Q: A leucine sits in a loop of the target with a glutamate close by on either side. The protein is the mRNA-degrading endonuclease toxin of a MazEF toxin-antitoxin module from Actinomycetes, and the binder is a nanobody.

The target sequence is: MSLRRGEVWTLHGYPLPVVVVSGGMYNDQPQPHSVLAMPVLTAESLEAWTVPLADGQYAVVDRIRPYPKEDFRQRQRQIDARALAEVDTLLFKILATN

The starting nanobody is: QVQLQESGGGLVQAGGSLRLSCAASGITISIYSMAWYRQTPGKQRERIAIISSSGRIKYVDSVKGRFTISRDDAKNTMYLQMNSLIPEDTAVYYCNLLYLGFDDVREFWGRGTQVTVSS

How should I read the results?

A: All structures and binding effects here come from prediction, and none from measurement. Numbering is sequential along each chain, with no antibody scheme. Each step mutates the nanobody and is compared with the parent sequence, the best design so far.

Q: The first step is Val105Trp/Glu107Ser, in CDR3. Val105 rests against target Leu16, Pro39, Leu41 and Arg63, while Glu107 touches target Leu41 and hydrogen-bonds to the side chain and backbone of Thr42. What happens?

A: The pair is predicted to impair binding severely, and no reliable pose emerges. Tryptophan may be too bulky and serine too short, but their effects cannot be separated.

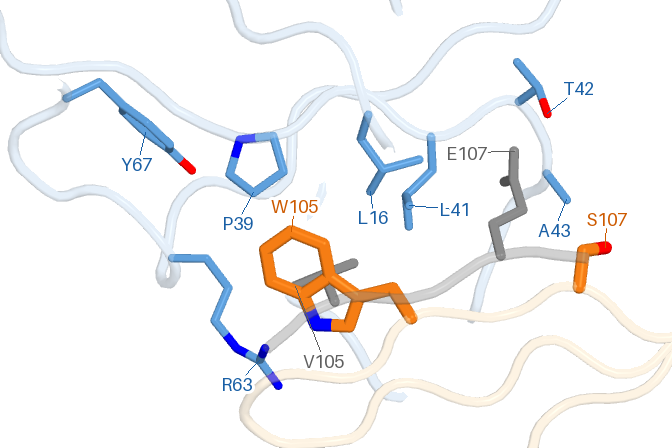
Val105Trp/Glu107Ser near target Leu16, Pro39, Leu41, Thr42 and Arg63, with old side chains gray, new ones orange and target residues blue. These views use one predicted model apiece and draw its polar contacts as dashes; the text counts only contacts that most of the models share.

Q: What about Ser53His/Glu107Arg? Ser53, in CDR2, has no stable target contact, and Glu107 bonds to target Thr42.

A: Predicted binding is greatly impaired, with no dependable placement. Arginine cannot accept hydrogen bonds as a carboxylate does, a plausible cause, though the histidine may contribute.

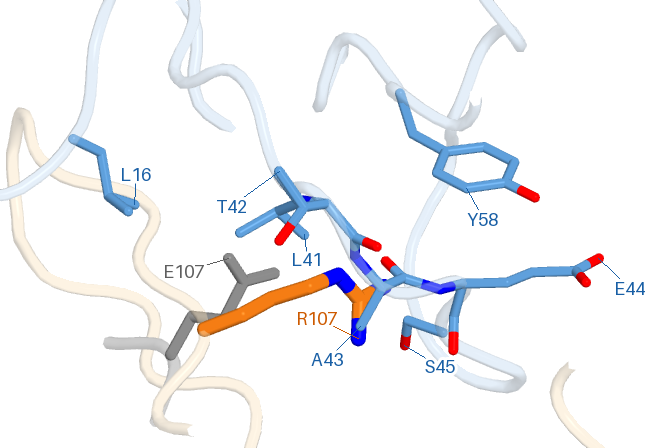
Glu107Arg, overlaid on the parent's pose, near target Leu41, Thr42 and Ala43.

Q: Ser52Gly/Glu107Lys replaces a serine that grazes target Glu47, along with the same glutamate. How does it fare?

A: It too is predicted to impair binding heavily, leaving the pose uncertain. Lysine presumably cannot accept a bond from the target backbone, and glycine might loosen CDR2.

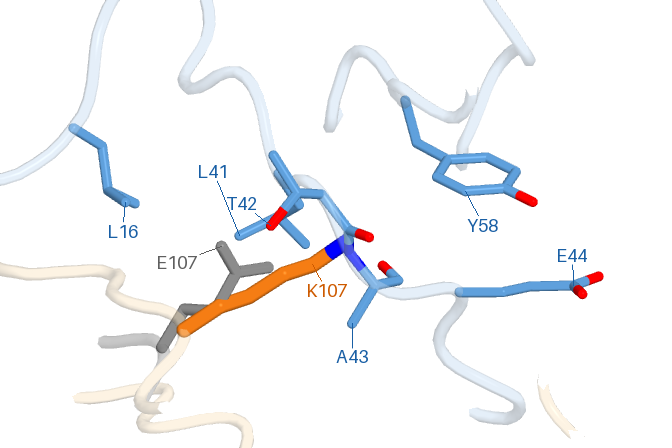
Glu107Lys, superimposed on the parent's pose, near target Leu41, Thr42 and Ala43.

Q: And Ser54His, where the serine makes no lasting contact?

A: Predicted binding is essentially unchanged, so the parent stays. The histidine just brushes target Glu47, and nanobody Arg56 loses contact with target Leu46. This position appears peripheral.

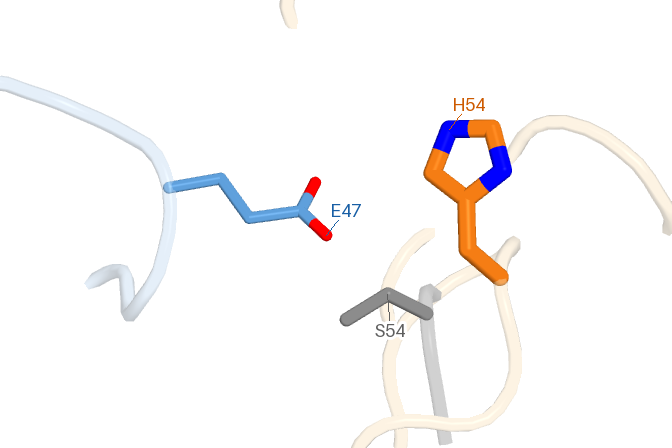
Ser54His beside target Glu47.

Q: Ile57Thr/Glu107Phe changes an isoleucine with no regular target contact and the glutamate at target Thr42. What is the result?

A: A large impairment of binding is predicted, again without a trustworthy pose. Phenylalanine offers no side-chain hydrogen bonds. Each pair replacing Glu107 has fared badly, which suggests that it matters, although none isolates it.

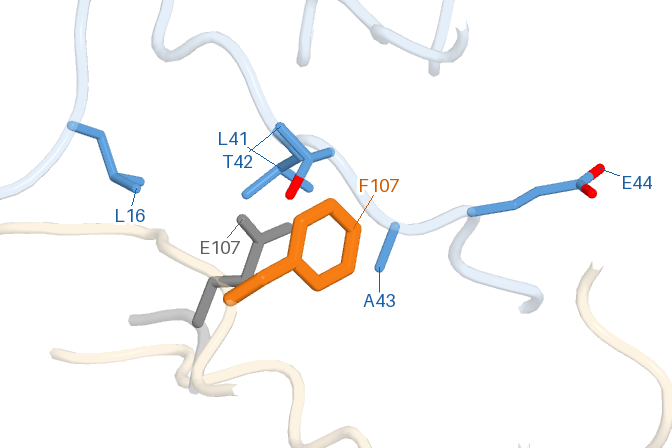
Glu107Phe, placed on the parent's pose, near target Leu41, Thr42 and Ala43.

Q: What does Val105Thr do alone, where valine meets target Leu16, Pro39, Leu41 and Arg63?

A: It is predicted to impair binding, and the complex cannot be placed with confidence. Threonine has nearly valine's shape but trades a methyl for a hydroxyl, so this patch probably wants a nonpolar partner.

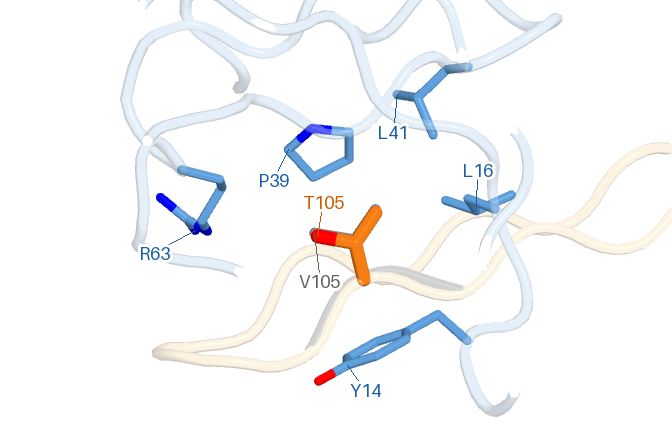
Val105Thr among target Tyr14, Leu16, Pro39, Leu41 and Arg63.

Q: In Ser52Pro/Phe102Asn, the serine lightly touches target Glu47 and the phenylalanine lightly touches target Arg63. Any effect?

A: The prediction hardly moves, and neither mutation is kept. Pro52 has no persistent contact, Asn102 still skims target Arg63, and nanobody Arg56 leaves target Leu46. The old contacts were probably too marginal to miss.

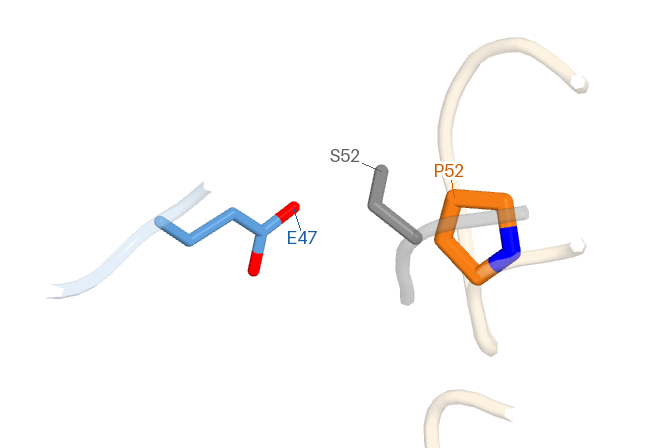
Ser52Pro near target Glu47.

Q: What of Ser53Trp/Phe102Leu, replacing a serine without firm contacts and that same phenylalanine?

A: Together they are predicted to impair binding. No convincing pose results, so contacts cannot explain it. Tryptophan might crowd the target loop around Glu47.

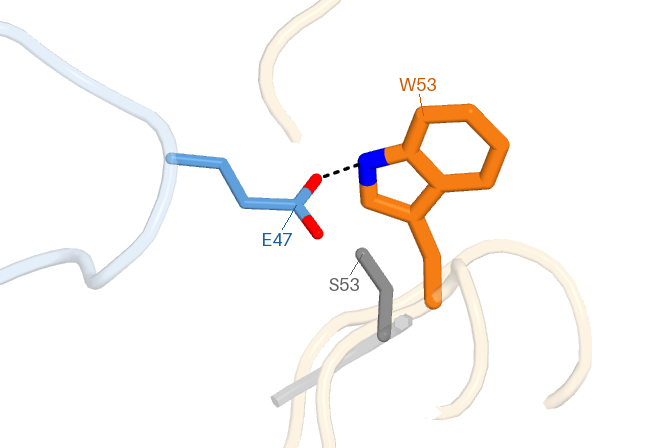
Ser53Trp near target Glu47.

Q: Ser52Ala/Ser54Asp changes the serine grazing target Glu47 and one without a steady partner. How does that go?

A: This step is predicted to improve binding and becomes the parent sequence. Ala52 packs against target Glu47, and the nanobody's Ser53 backbone gains a hydrogen bond to it, while Arg56 loses target Leu46. The closer fit may outweigh having Asp54's negative charge near that glutamate, but neither mutation can be credited alone.

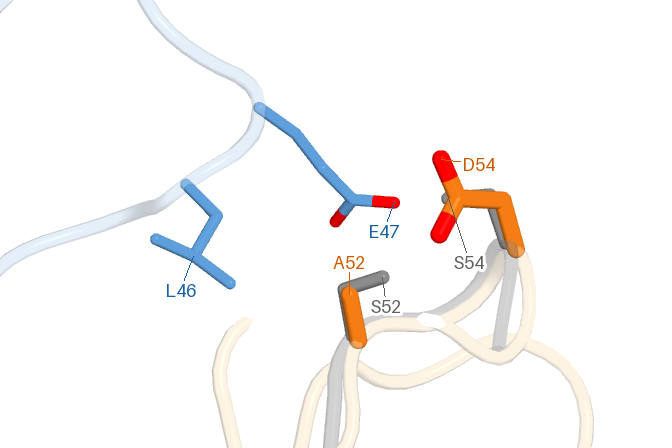
Ser52Ala/Ser54Asp beside target Leu46 and Glu47.

Q: Ile31Gly, in CDR1, removes a side chain with no consistent target contact. Does it matter?

A: The model has it improving binding, so it joins the parent. Glycine makes no contact either, but nanobody Ala52 now rests on target Leu46. Any benefit seems indirect, perhaps through the way the loops settle.

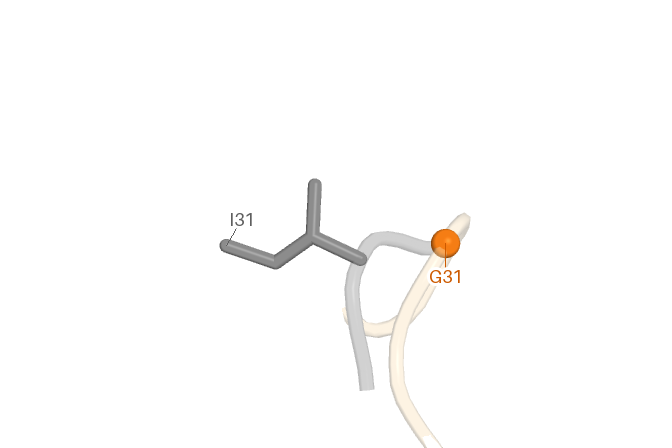
Ile31Gly, with no target residue close enough to draw.

Q: Ala52Trp/Asp104Val replaces the alanine on target Leu46 and an aspartate that brushes target Tyr14 and Arg63. What follows?

A: Binding is predicted to be sharply impaired, with no credible pose. There may be no room for tryptophan at 52, though losing the aspartate could also matter.

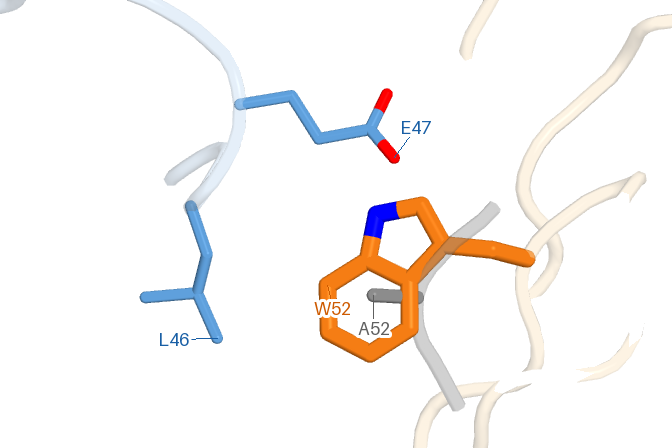
Ala52Trp beside target Leu46 and Glu47.

Q: Ile50Val/Glu107Asp shortens two side chains. Ile50 lies against target Leu46, and Glu107 touches target Leu41 and now bonds to both Thr42 and Ala43. Is that tolerated?

A: It is predicted to impair binding, though less than the other Glu107 replacements. Both residues keep their contacts, and nanobody Arg47 adds a bond to the backbone of target Glu44, so contacts do not explain the decline. Shorter side chains may simply fit less snugly.

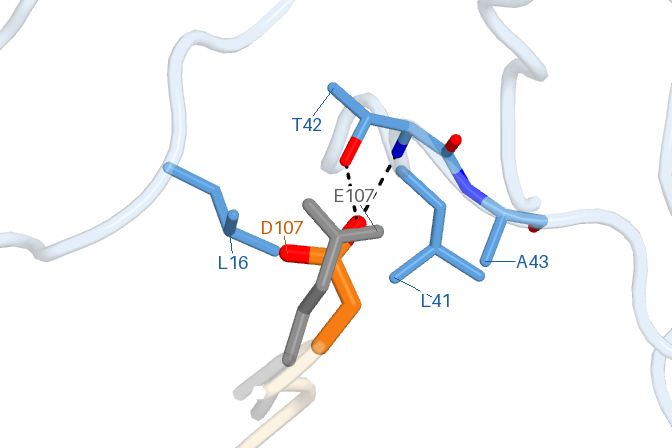
Glu107Asp near target Leu16, Leu41, Thr42 and Ala43.

Q: How about Ser33Asn/Ala52Leu? Ser33 skims target Glu47, and Ala52 sits on target Leu46.

A: The pair is predicted to impair binding markedly. Asn33 bonds to target Glu47, Leu52 shifts onto it, and nanobody Arg47 gains contacts. However, nanobody Tyr37 loses its bond to the target's Glu44 backbone, and Ser53 loses its bond to target Glu47. Extra bulk may displace the target loop, consistent with the tryptophan result at 52.

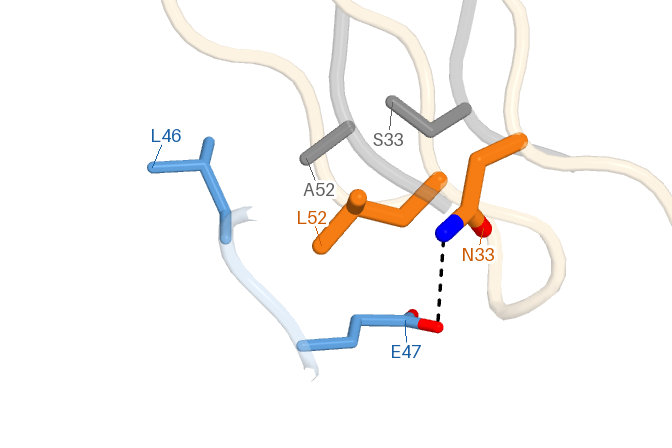
Ser33Asn/Ala52Leu beside target Leu46 and Glu47.

Q: In Leu98Tyr/Phe102Asn, the leucine contacts target Leu41, Ala43 and Ser45, and the phenylalanine grazes target Arg63. What is predicted?

A: Binding stays about level, and the parent is retained. Tyr98 hydrogen-bonds to target Ser45, Glu47 and the Leu46 backbone, while Asn102 remains marginal. Tyr98 gives up target Leu41 and Ala43, however, and nanobody Ser53 loses its bond, so gains and losses may cancel.

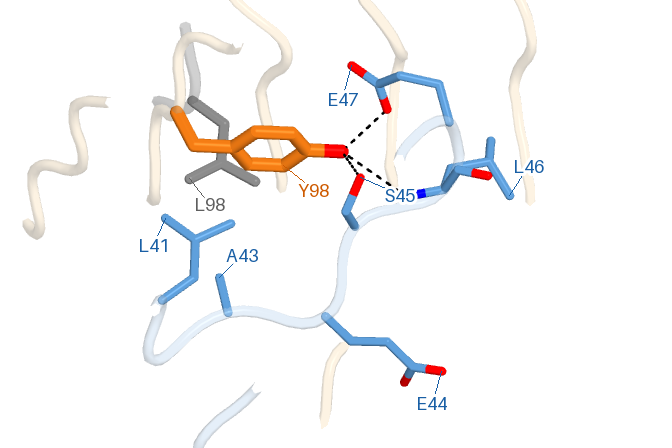
Leu98Tyr near target Leu41, Ser45, Leu46 and Glu47.

Q: What about Asn96Ile/Leu100Ile? Asn96 just reaches target Ala43, while Leu100 touches target Ala48 and bonds through its backbone to target Arg63.

A: Improved binding is predicted, and both mutations are carried forward. Ile96 still only grazes target Ala43, but Ile100 now packs against target Glu47, Val60 and Arg63. Nanobody Lys58 gains a salt bridge to target Glu44 and Arg56 bonds to the target's Leu46 backbone, although Val105 loses target Leu41. Branching at 100 may fit this surface better, but its share is not isolated.

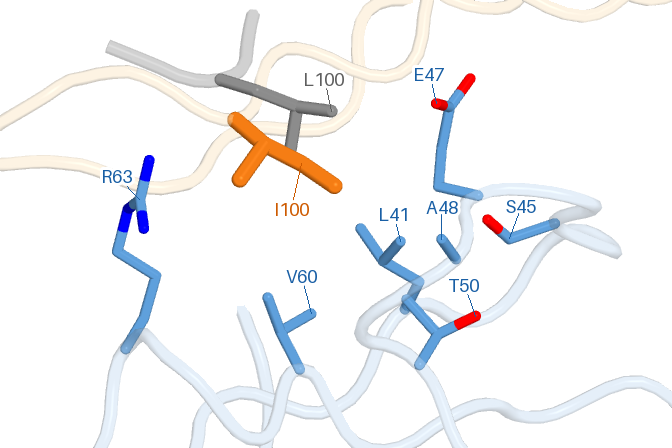
Leu100Ile near target Glu47, Ala48, Val60 and Arg63.

Q: And Ile96His, at that light contact with target Ala43?

A: The prediction is a steep impairment of binding. Histidine presses on target Ala43, while nanobody Tyr37 loses target Ala43 and Glu44, and nanobody Arg47 stops packing on Glu44. The ring seems to push the target loop away from the framework.

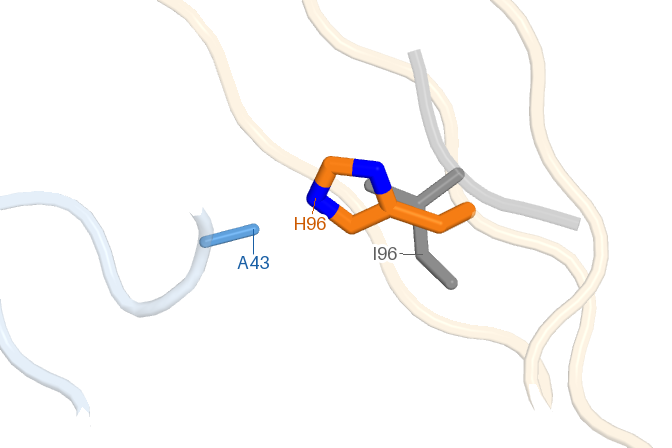
Ile96His beside target Ala43.

Q: In Ser53Asp/Gly101Ala, the serine bonds to target Glu47 through both side chain and backbone, and the glycine backbone bonds to target Arg63. What happens?

A: This is predicted to impair binding. Ala101 keeps its bond, but Asp53 loses both and puts a negative charge beside target Glu47, while nanobody Ile100 slips off target Glu47 and Val60. Repulsion in place of hydrogen bonding is a likely cause, though the added methyl may also disturb CDR3.

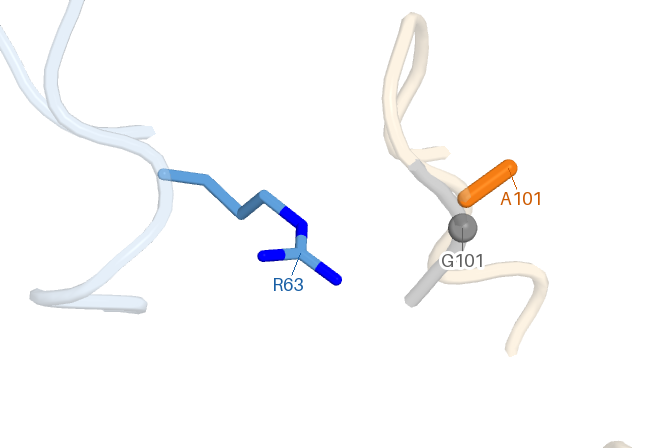
Gly101Ala beside target Arg63.

Q: Which design is best overall?

A: The one carrying Ile31Gly/Ser52Ala/Ser54Asp/Asn96Ile/Leu100Ile. It is predicted to bind far better than the start, with a confidently modelled interface.

Its sequence is: QVQLQESGGGLVQAGGSLRLSCAASGITISGYSMAWYRQTPGKQRERIAIIASDGRIKYVDSVKGRFTISRDDAKNTMYLQMNSLIPEDTAVYYCILLYIGFDDVREFWGRGTQVTVSS

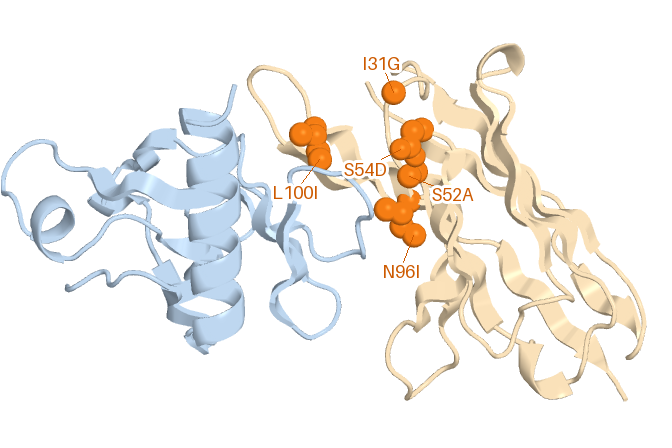
The final complex, with the target pale blue, the nanobody pale orange and side chains that differ from the start as orange spheres.

Q: So what does this target want from a binder?

A: The predictions favor a close fit along the target loop from Thr42 to Glu47. Nanobody Glu107 supplies hydrogen-bond acceptors for target Thr42 and Ala43. Tyr37, Arg47 and Lys58 hold target Glu44 through a backbone bond and salt bridges. Ile50 and a small Ala52 cover target Leu46, while Ser33 and Ser53 offer hydrogen bonds to target Glu47.

Alongside that loop, they favor compact nonpolar side chains in CDR3: Val105 against target Leu16 and Pro39, and Ile100 against target Val60 and Arg63. Position 98 accepts leucine or tyrosine, and 54 and 102 look less demanding.

They disfavor replacing Glu107, a hydroxyl at 105 and histidine at 96. On the evidence of paired mutations, bulk at 52 and tryptophan or aspartate at 53 are also best avoided. A new contact appears to be of little use when it displaces existing ones.